Mutations in a nanobody designed against a Zixibacteria Rieske domain

The target was a Rieske domain-containing protein from an unclassified member of the candidate division Zixibacteria. Rieske domains typically carry an iron–sulfur cluster used in electron transfer. The binder was a 118-residue nanobody (VHH), numbered sequentially along its chain rather than by an antibody scheme.

Target sequence: MSNFITVAKTQELKPGFIRSFQVKGKSIALYNCNGKFYATSNICQHEGGFLDEGELTGNVIMCPLHGWEYNVETGECLTAPGADLRTYSLQIVGDEIQIAVE

Starting binder sequence: QVQLQESGGGLVQAGGSLRLSCAASGYTVGDHLNGWYRQAPGKEREFVAAIENDGYTYYADSVKGRFTISRDNAKNTVYLQMNSLKPEDTAVYYCAAPLGLRGSDLYWGQGTQVTVSS

The site on the target comprised the stretch from R19 to S27, a largely looped segment from S41 to F50, the helical residues D52 and E53, and a loop bearing R86. All structures and changes in binding were computed, not measured. Each mutant was built on and compared with the template, meaning the best design up to that point, initially the starting binder.

Next to the template, the L101→R, S104→T mutant was predicted to bind far worse. In CDR3, L101 had only grazed target S20, while S104 had rested against target F50 and hydrogen-bonded to target D52. The mutant could not be placed reliably, so the cause was unclear.

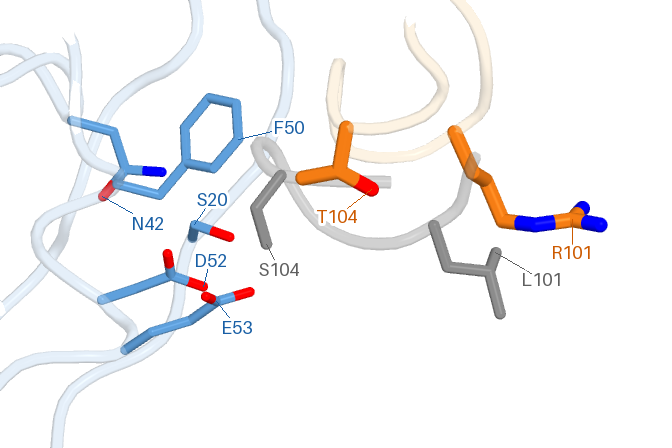
S104→T and L101→R near target S20, F50 and D52, with old side chains in gray, new ones in orange and target residues in blue. Throughout, dashed lines are the polar contacts of just the one model drawn; the text follows the consensus of the predictions, so the two can differ.

The predicted effect of Y56→D with G100→D was strongly detrimental, and no dependable complex emerged. Y56, in CDR2, had hydrogen-bonded to target Q45 and lain against target R86, whereas G100 in CDR3 had no stable contact. Aspartate may have been too short to replace the ring, despite a charge complementary to arginine.

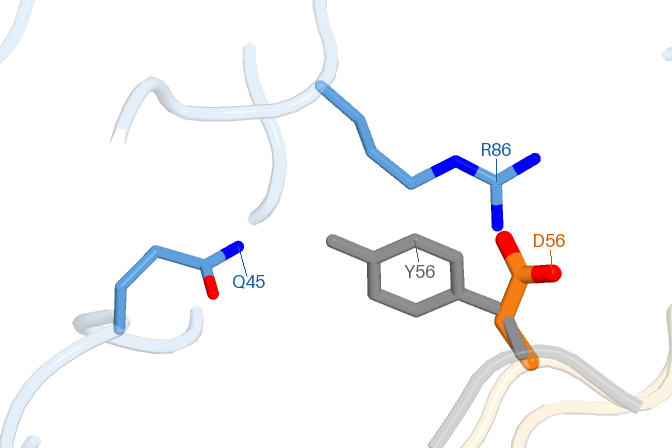
Y56→D laid onto the template's pose, beside target Q45 and R86.

Following N53→S, D54→H, Y58→F and R102→L, predicted binding was greatly reduced and the orientation became uncertain. In CDR2, N53 had hydrogen-bonded to target K24, G25 and K26, D54 had formed salt bridges with target K26 and R86, and Y58 had hydrogen-bonded to target S41. R102 in CDR3 had been peripheral. Shortening the amide and removing the charge and hydroxyl plausibly disrupted this polar network.

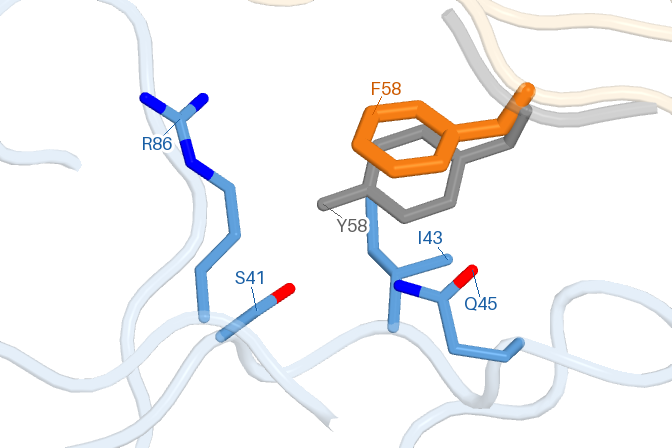
Y58→F laid onto the template's pose, with target S41, I43 and Q45.

The L33→Y, N53→D, L101→F, L106→F mutant lost much of its predicted affinity and had no well-defined placement. L33 in CDR1 had touched target I43 and made a backbone hydrogen bond with target G25, and L106 in CDR3 had met target F50. Aromatic rings may have fitted these positions poorly, and aspartate lacks the side-chain donor of N53.

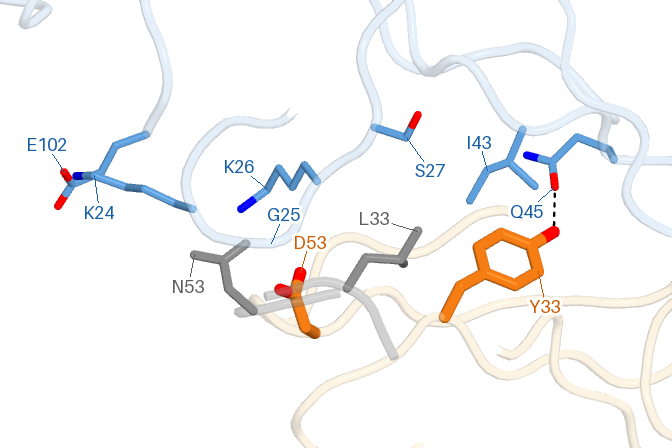
N53→D and L33→Y near target K24, G25, K26 and I43.

Together, Y56→R, Y59→F, L101→R and G103→R sharply weakened computed binding, leaving no trustworthy pose. Y59 in CDR2 had merely brushed target H46, but the backbone of G103 in CDR3 had hydrogen-bonded to target S20, Q22 and S27. So close an approach probably left little room for a side chain. R56 would also have put a positive charge beside target R86.

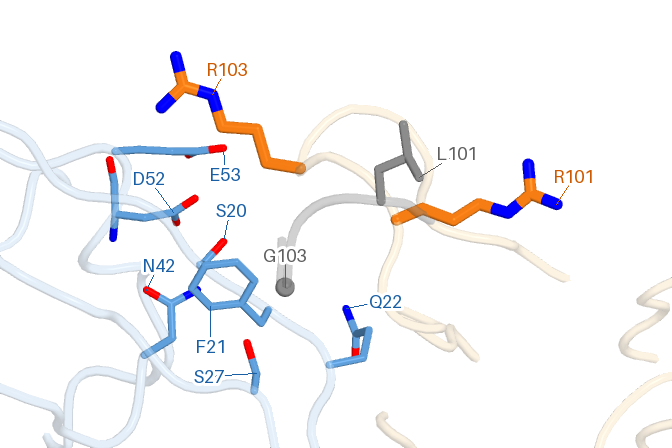
G103→R and L101→R laid onto the template's pose, near target S20, Q22 and S27.

The combination N53→L, Y56→M, Y58→N and L106→P tended to worsen predicted binding severely, and the complex was unresolved. Leucine and methionine could not be expected to reproduce the side-chain hydrogen bonds of N53 and Y56. Asparagine lacked the ring that Y58 had laid across target I43 and Q45, and proline may have distorted CDR3.

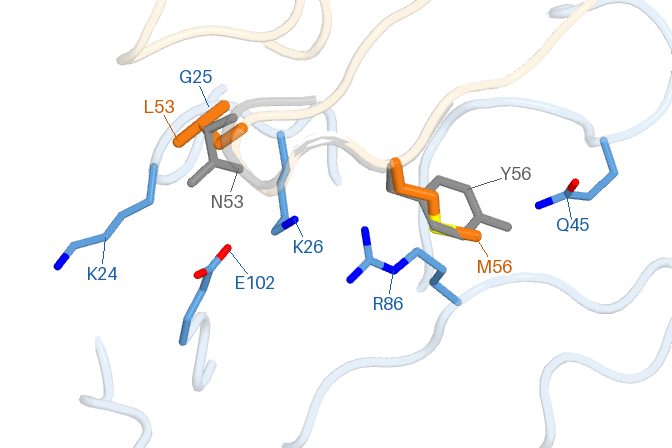
N53→L and Y56→M laid onto the template's pose, with target K24, K26, Q45 and R86.

Relative to the template, the Y58→S, P98→Y mutant was predicted to bind far worse. The binder shifted on the target. S58 hydrogen-bonded to target Q45 instead of S41, and Y98 in CDR3 lay against target I43, whereas P98 had engaged target Q22. Framework residues Y37 and F47 gained contacts around target Q45, but binder D31 and L33 lost their backbone bonds to target G25. The new contacts apparently did not compensate.

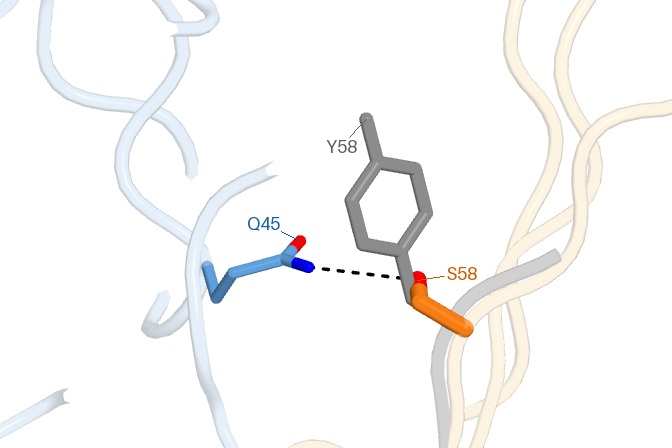
Y58→S beside target Q45, with the old binder laid onto the new pose.

The computed effect of D31→E, D54→P, P98→A and S104→N was detrimental. E31 in CDR1 kept the backbone bond to target G25, and N104 added a hydrogen bond to target E53. However, P54 scarcely reached target K26, A98 largely withdrew from target Q22, and binder L33 lost its bond to target G25. The salt bridges to target K26 and R86 disappeared from both position 54 and binder E52, suggesting that lost charge pairing outweighed the gains.

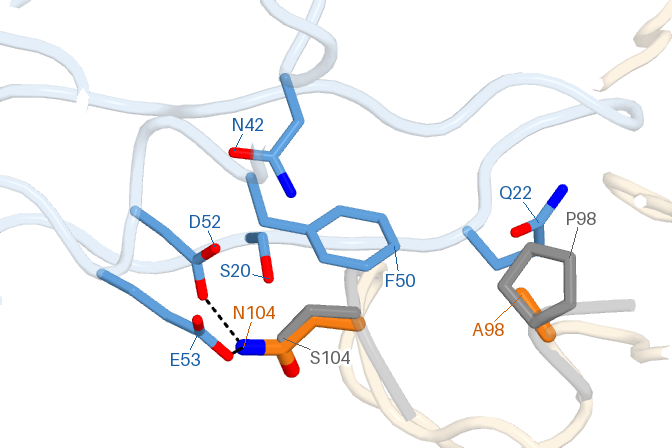
S104→N and P98→A near target Q22, F50, D52 and E53.

After D31→E, L33→A, N53→D and L106→F, predicted binding fell steeply, with no credible arrangement of the two chains. E31 had preserved its contact in the preceding mutant, so the other mutations were likelier causes. Alanine offered target I43 less surface than leucine had, and N53→D and L106→F had already appeared together in an unfavorable mutant.

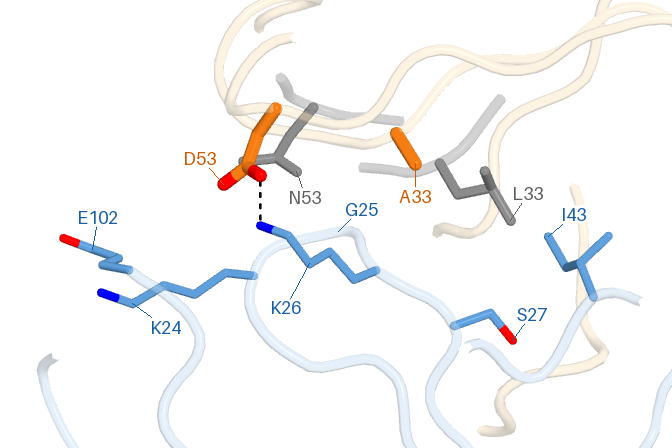
N53→D and L33→A with target K24, G25, K26 and I43.

The Y58→F, Y59→K, P98→I, L99→P mutant suffered a large loss of predicted affinity and could not be positioned with confidence. Phenylalanine retained the ring of Y58 but not the hydroxyl suited to target S41. L99 had no persistent contact, although moving a proline from position 98 to 99 could have reshaped CDR3 near target Q22.

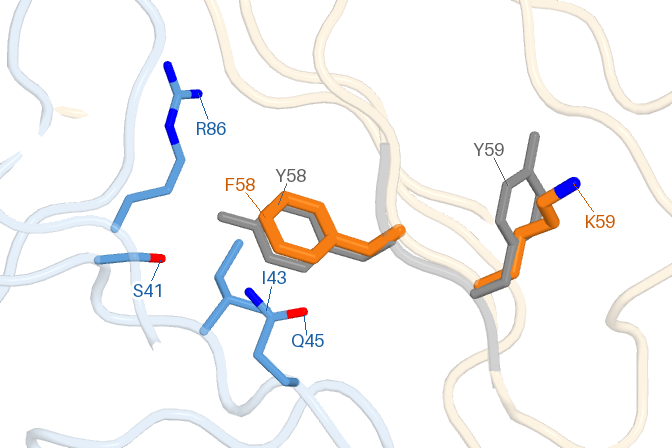
Y58→F and Y59→K laid onto the template's pose, near target S41, I43 and Q45.

Y56→L with L101→N greatly weakened modelled binding, and the pose was indeterminate. Because L101 had made little contact, position 56 was the more likely source. Leucine is hydrophobic but has neither a hydroxyl for target Q45 nor a flat aromatic face for target R86.

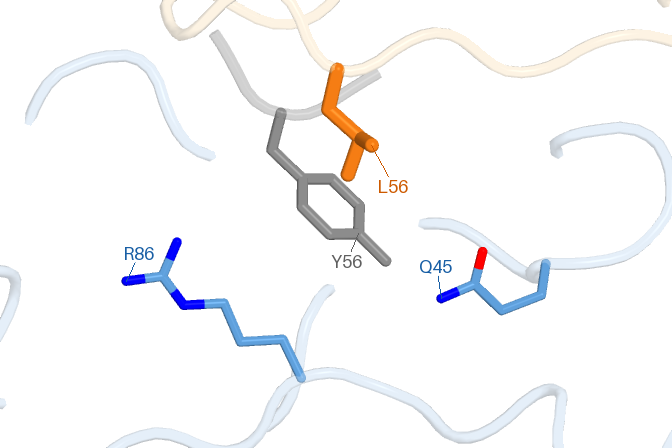
Y56→L beside target Q45 and R86.

The set L33→W, L99→G, R102→V and G103→N tended to worsen predicted binding drastically and yielded no reliable structure. L99 and R102 had contributed little directly. Tryptophan may have crowded target I43, and asparagine may have kept the backbone at position 103 away from target S20, Q22 and S27.

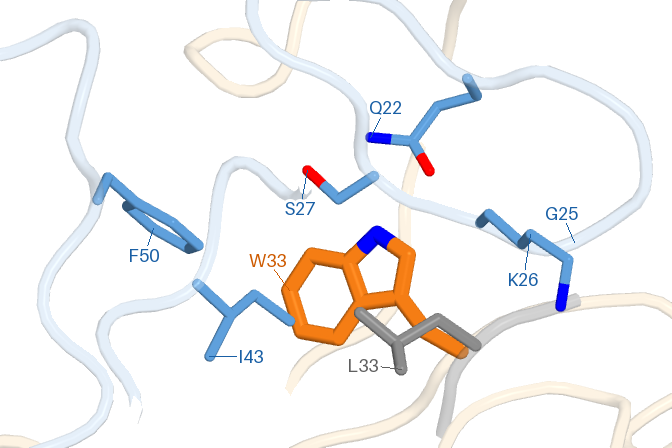
L33→W among target Q22, G25, S27, I43 and F50.

Compared with the template, the L33→Y, D54→E, G103→R, L106→F mutant was expected to bind far worse. Its placement was again uncertain. Glutamate conserved the charge that D54 had presented to target K26 and R86, but the three bulky substitutions alongside it prevented any judgment of whether the longer acid was acceptable.

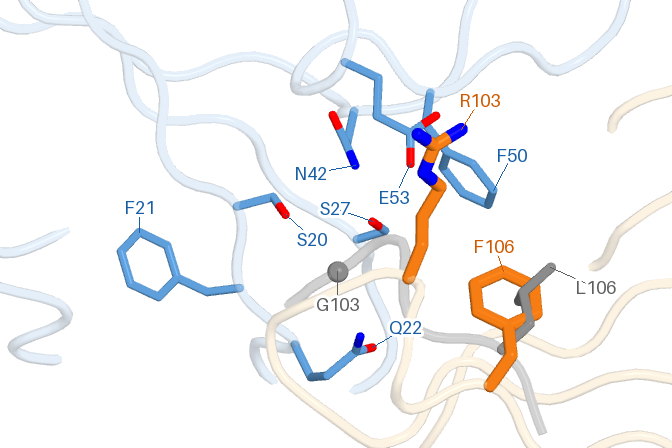
G103→R and L106→F laid onto the template's pose, near target S20, Q22, S27 and F50.

The predicted effect of G55→D, P98→F, L101→R and S104→T was favorable, and this mutant became the template. F98 left target Q22 for target F50, a plausible aromatic pairing, and T104 stayed against F50 while losing the hydrogen bond to target D52. The backbones of binder L99, R101 and D105 now hydrogen-bonded to target Q22, and binder G103 gained a backbone-to-backbone bond with target S20. Binder L33 lost its bond to target G25, and D55 in CDR2, like the glycine before it, had no lasting contact. Since L101→R and S104→T had been strongly unfavorable on their own, the gain evidently required P98→F, G55→D or both. The contacts pointed to F98 and a rearranged CDR3, although neither mutation was tested alone.

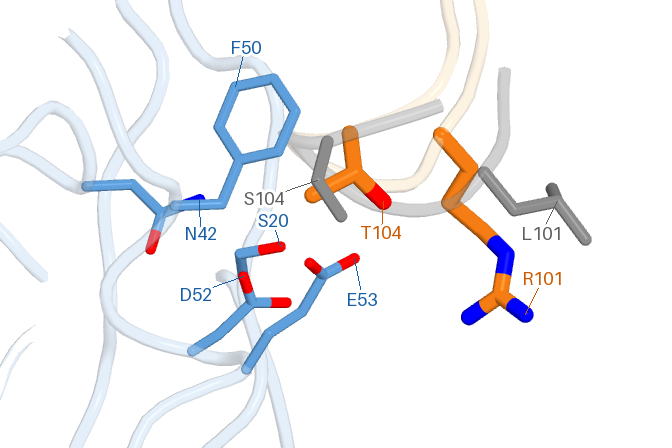
S104→T and L101→R near target S20, F50, D52 and E53.

Following D54→N and Y56→M, predicted binding dropped far below that of the new template, with no settled pose. Asparagine resembles aspartate in shape but cannot form salt bridges with target K26 and R86. Methionine removed the ring and hydroxyl facing target R86 and Q45, so both mutations probably weakened the hold on R86.

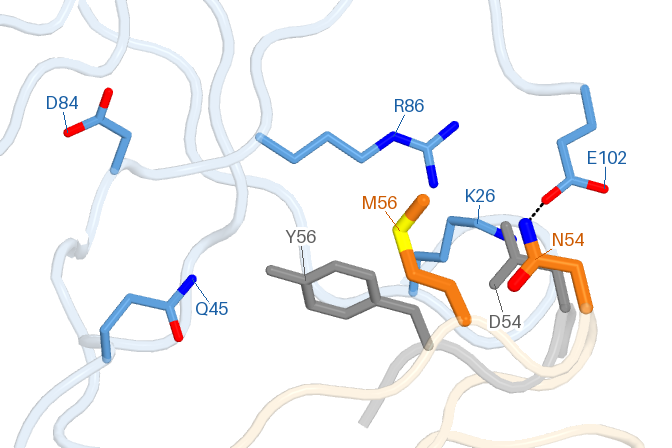
D54→N and Y56→M with target K26, Q45 and R86.

The D54→N, G103→L mutant lost much of its computed affinity, and its binding mode was unclear. It again lacked the charge at position 54, and it added a branched side chain where the G103 backbone had hydrogen-bonded to target S20 and S27. Either mutation could have accounted for the loss.

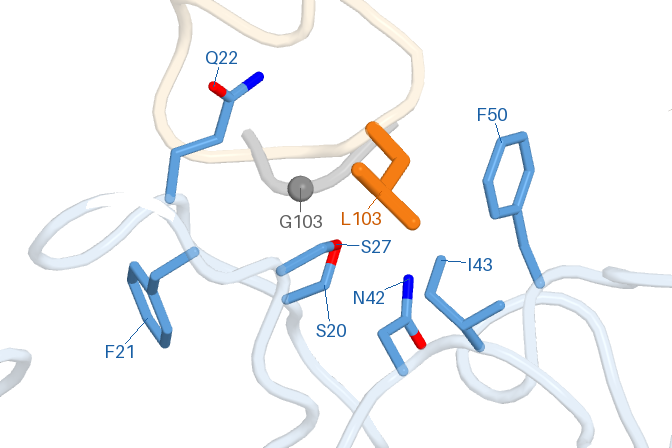
G103→L laid onto the template's pose, near target S20, Q22 and S27.

D31→T with L99→I strengthened predicted binding, and both were carried forward. T31 retained the backbone hydrogen bond to target G25, and I99 retained that to target Q22, so these contacts did not explain the gain. Both new residues are β-branched and might have steadied their loops.

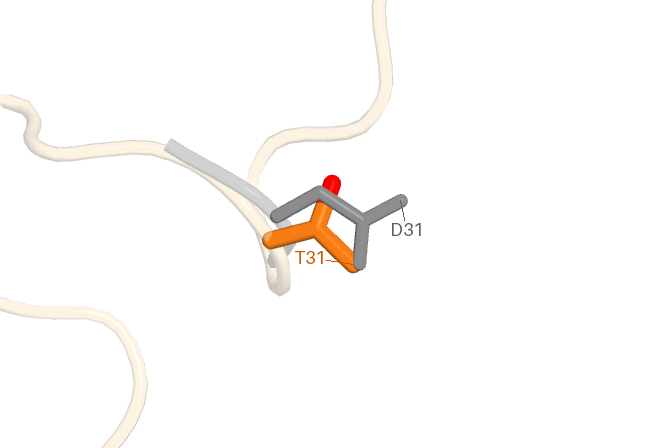
D31→T, with no target residue close enough to be drawn.

This mutant was the best design overall. It carried D31→T, G55→D, P98→F, L99→I, L101→R and S104→T, had a confidently modelled interface, and was predicted to bind far better than the starting binder.

Final binder sequence: QVQLQESGGGLVQAGGSLRLSCAASGYTVGTHLNGWYRQAPGKEREFVAAIENDDYTYYADSVKGRFTISRDNAKNTVYLQMNSLKPEDTAVYYCAAFIGRRGTDLYWGQGTQVTVSS

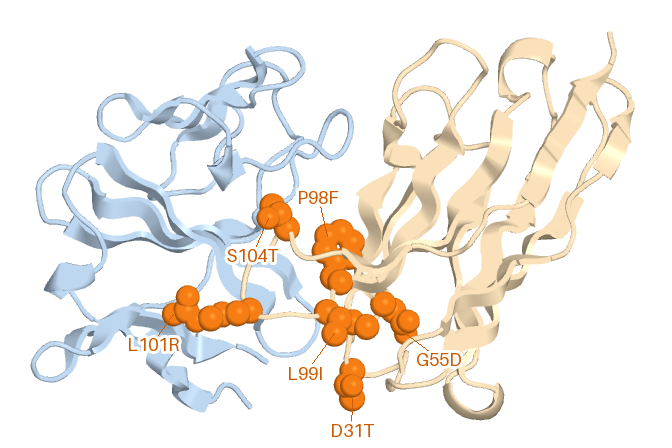
The final complex, with the target in pale blue, the binder in pale orange and side chains that differ from the start as orange spheres.

Because mutations were always combined, preferences at individual positions remained inferences. In CDR2, the predictions favored acidic E52 and D54 opposite target K26 and R86, the N53 amide beside target K24 to K26, and tyrosines at 56 and 58, offering rings to target R86 and I43 and hydroxyls to target Q45 and S41. In CDR3, they favored F98, T104 and R101 as a set, accompanied by D55 in CDR2, with the first two against target F50, the loop backbone bonded to target Q22, and glycine at 103 close to target S20 and S27. Binder positions 31 and 99 bonded through their backbones and accepted β-branched side chains, while framework F47 lay against target E47 and G48 and was never varied. The predictions argued against removing the charge at binder position 54, adding a side chain at 103, or replacing N53, either tyrosine at 56 or 58, or the leucines at 33 and 106.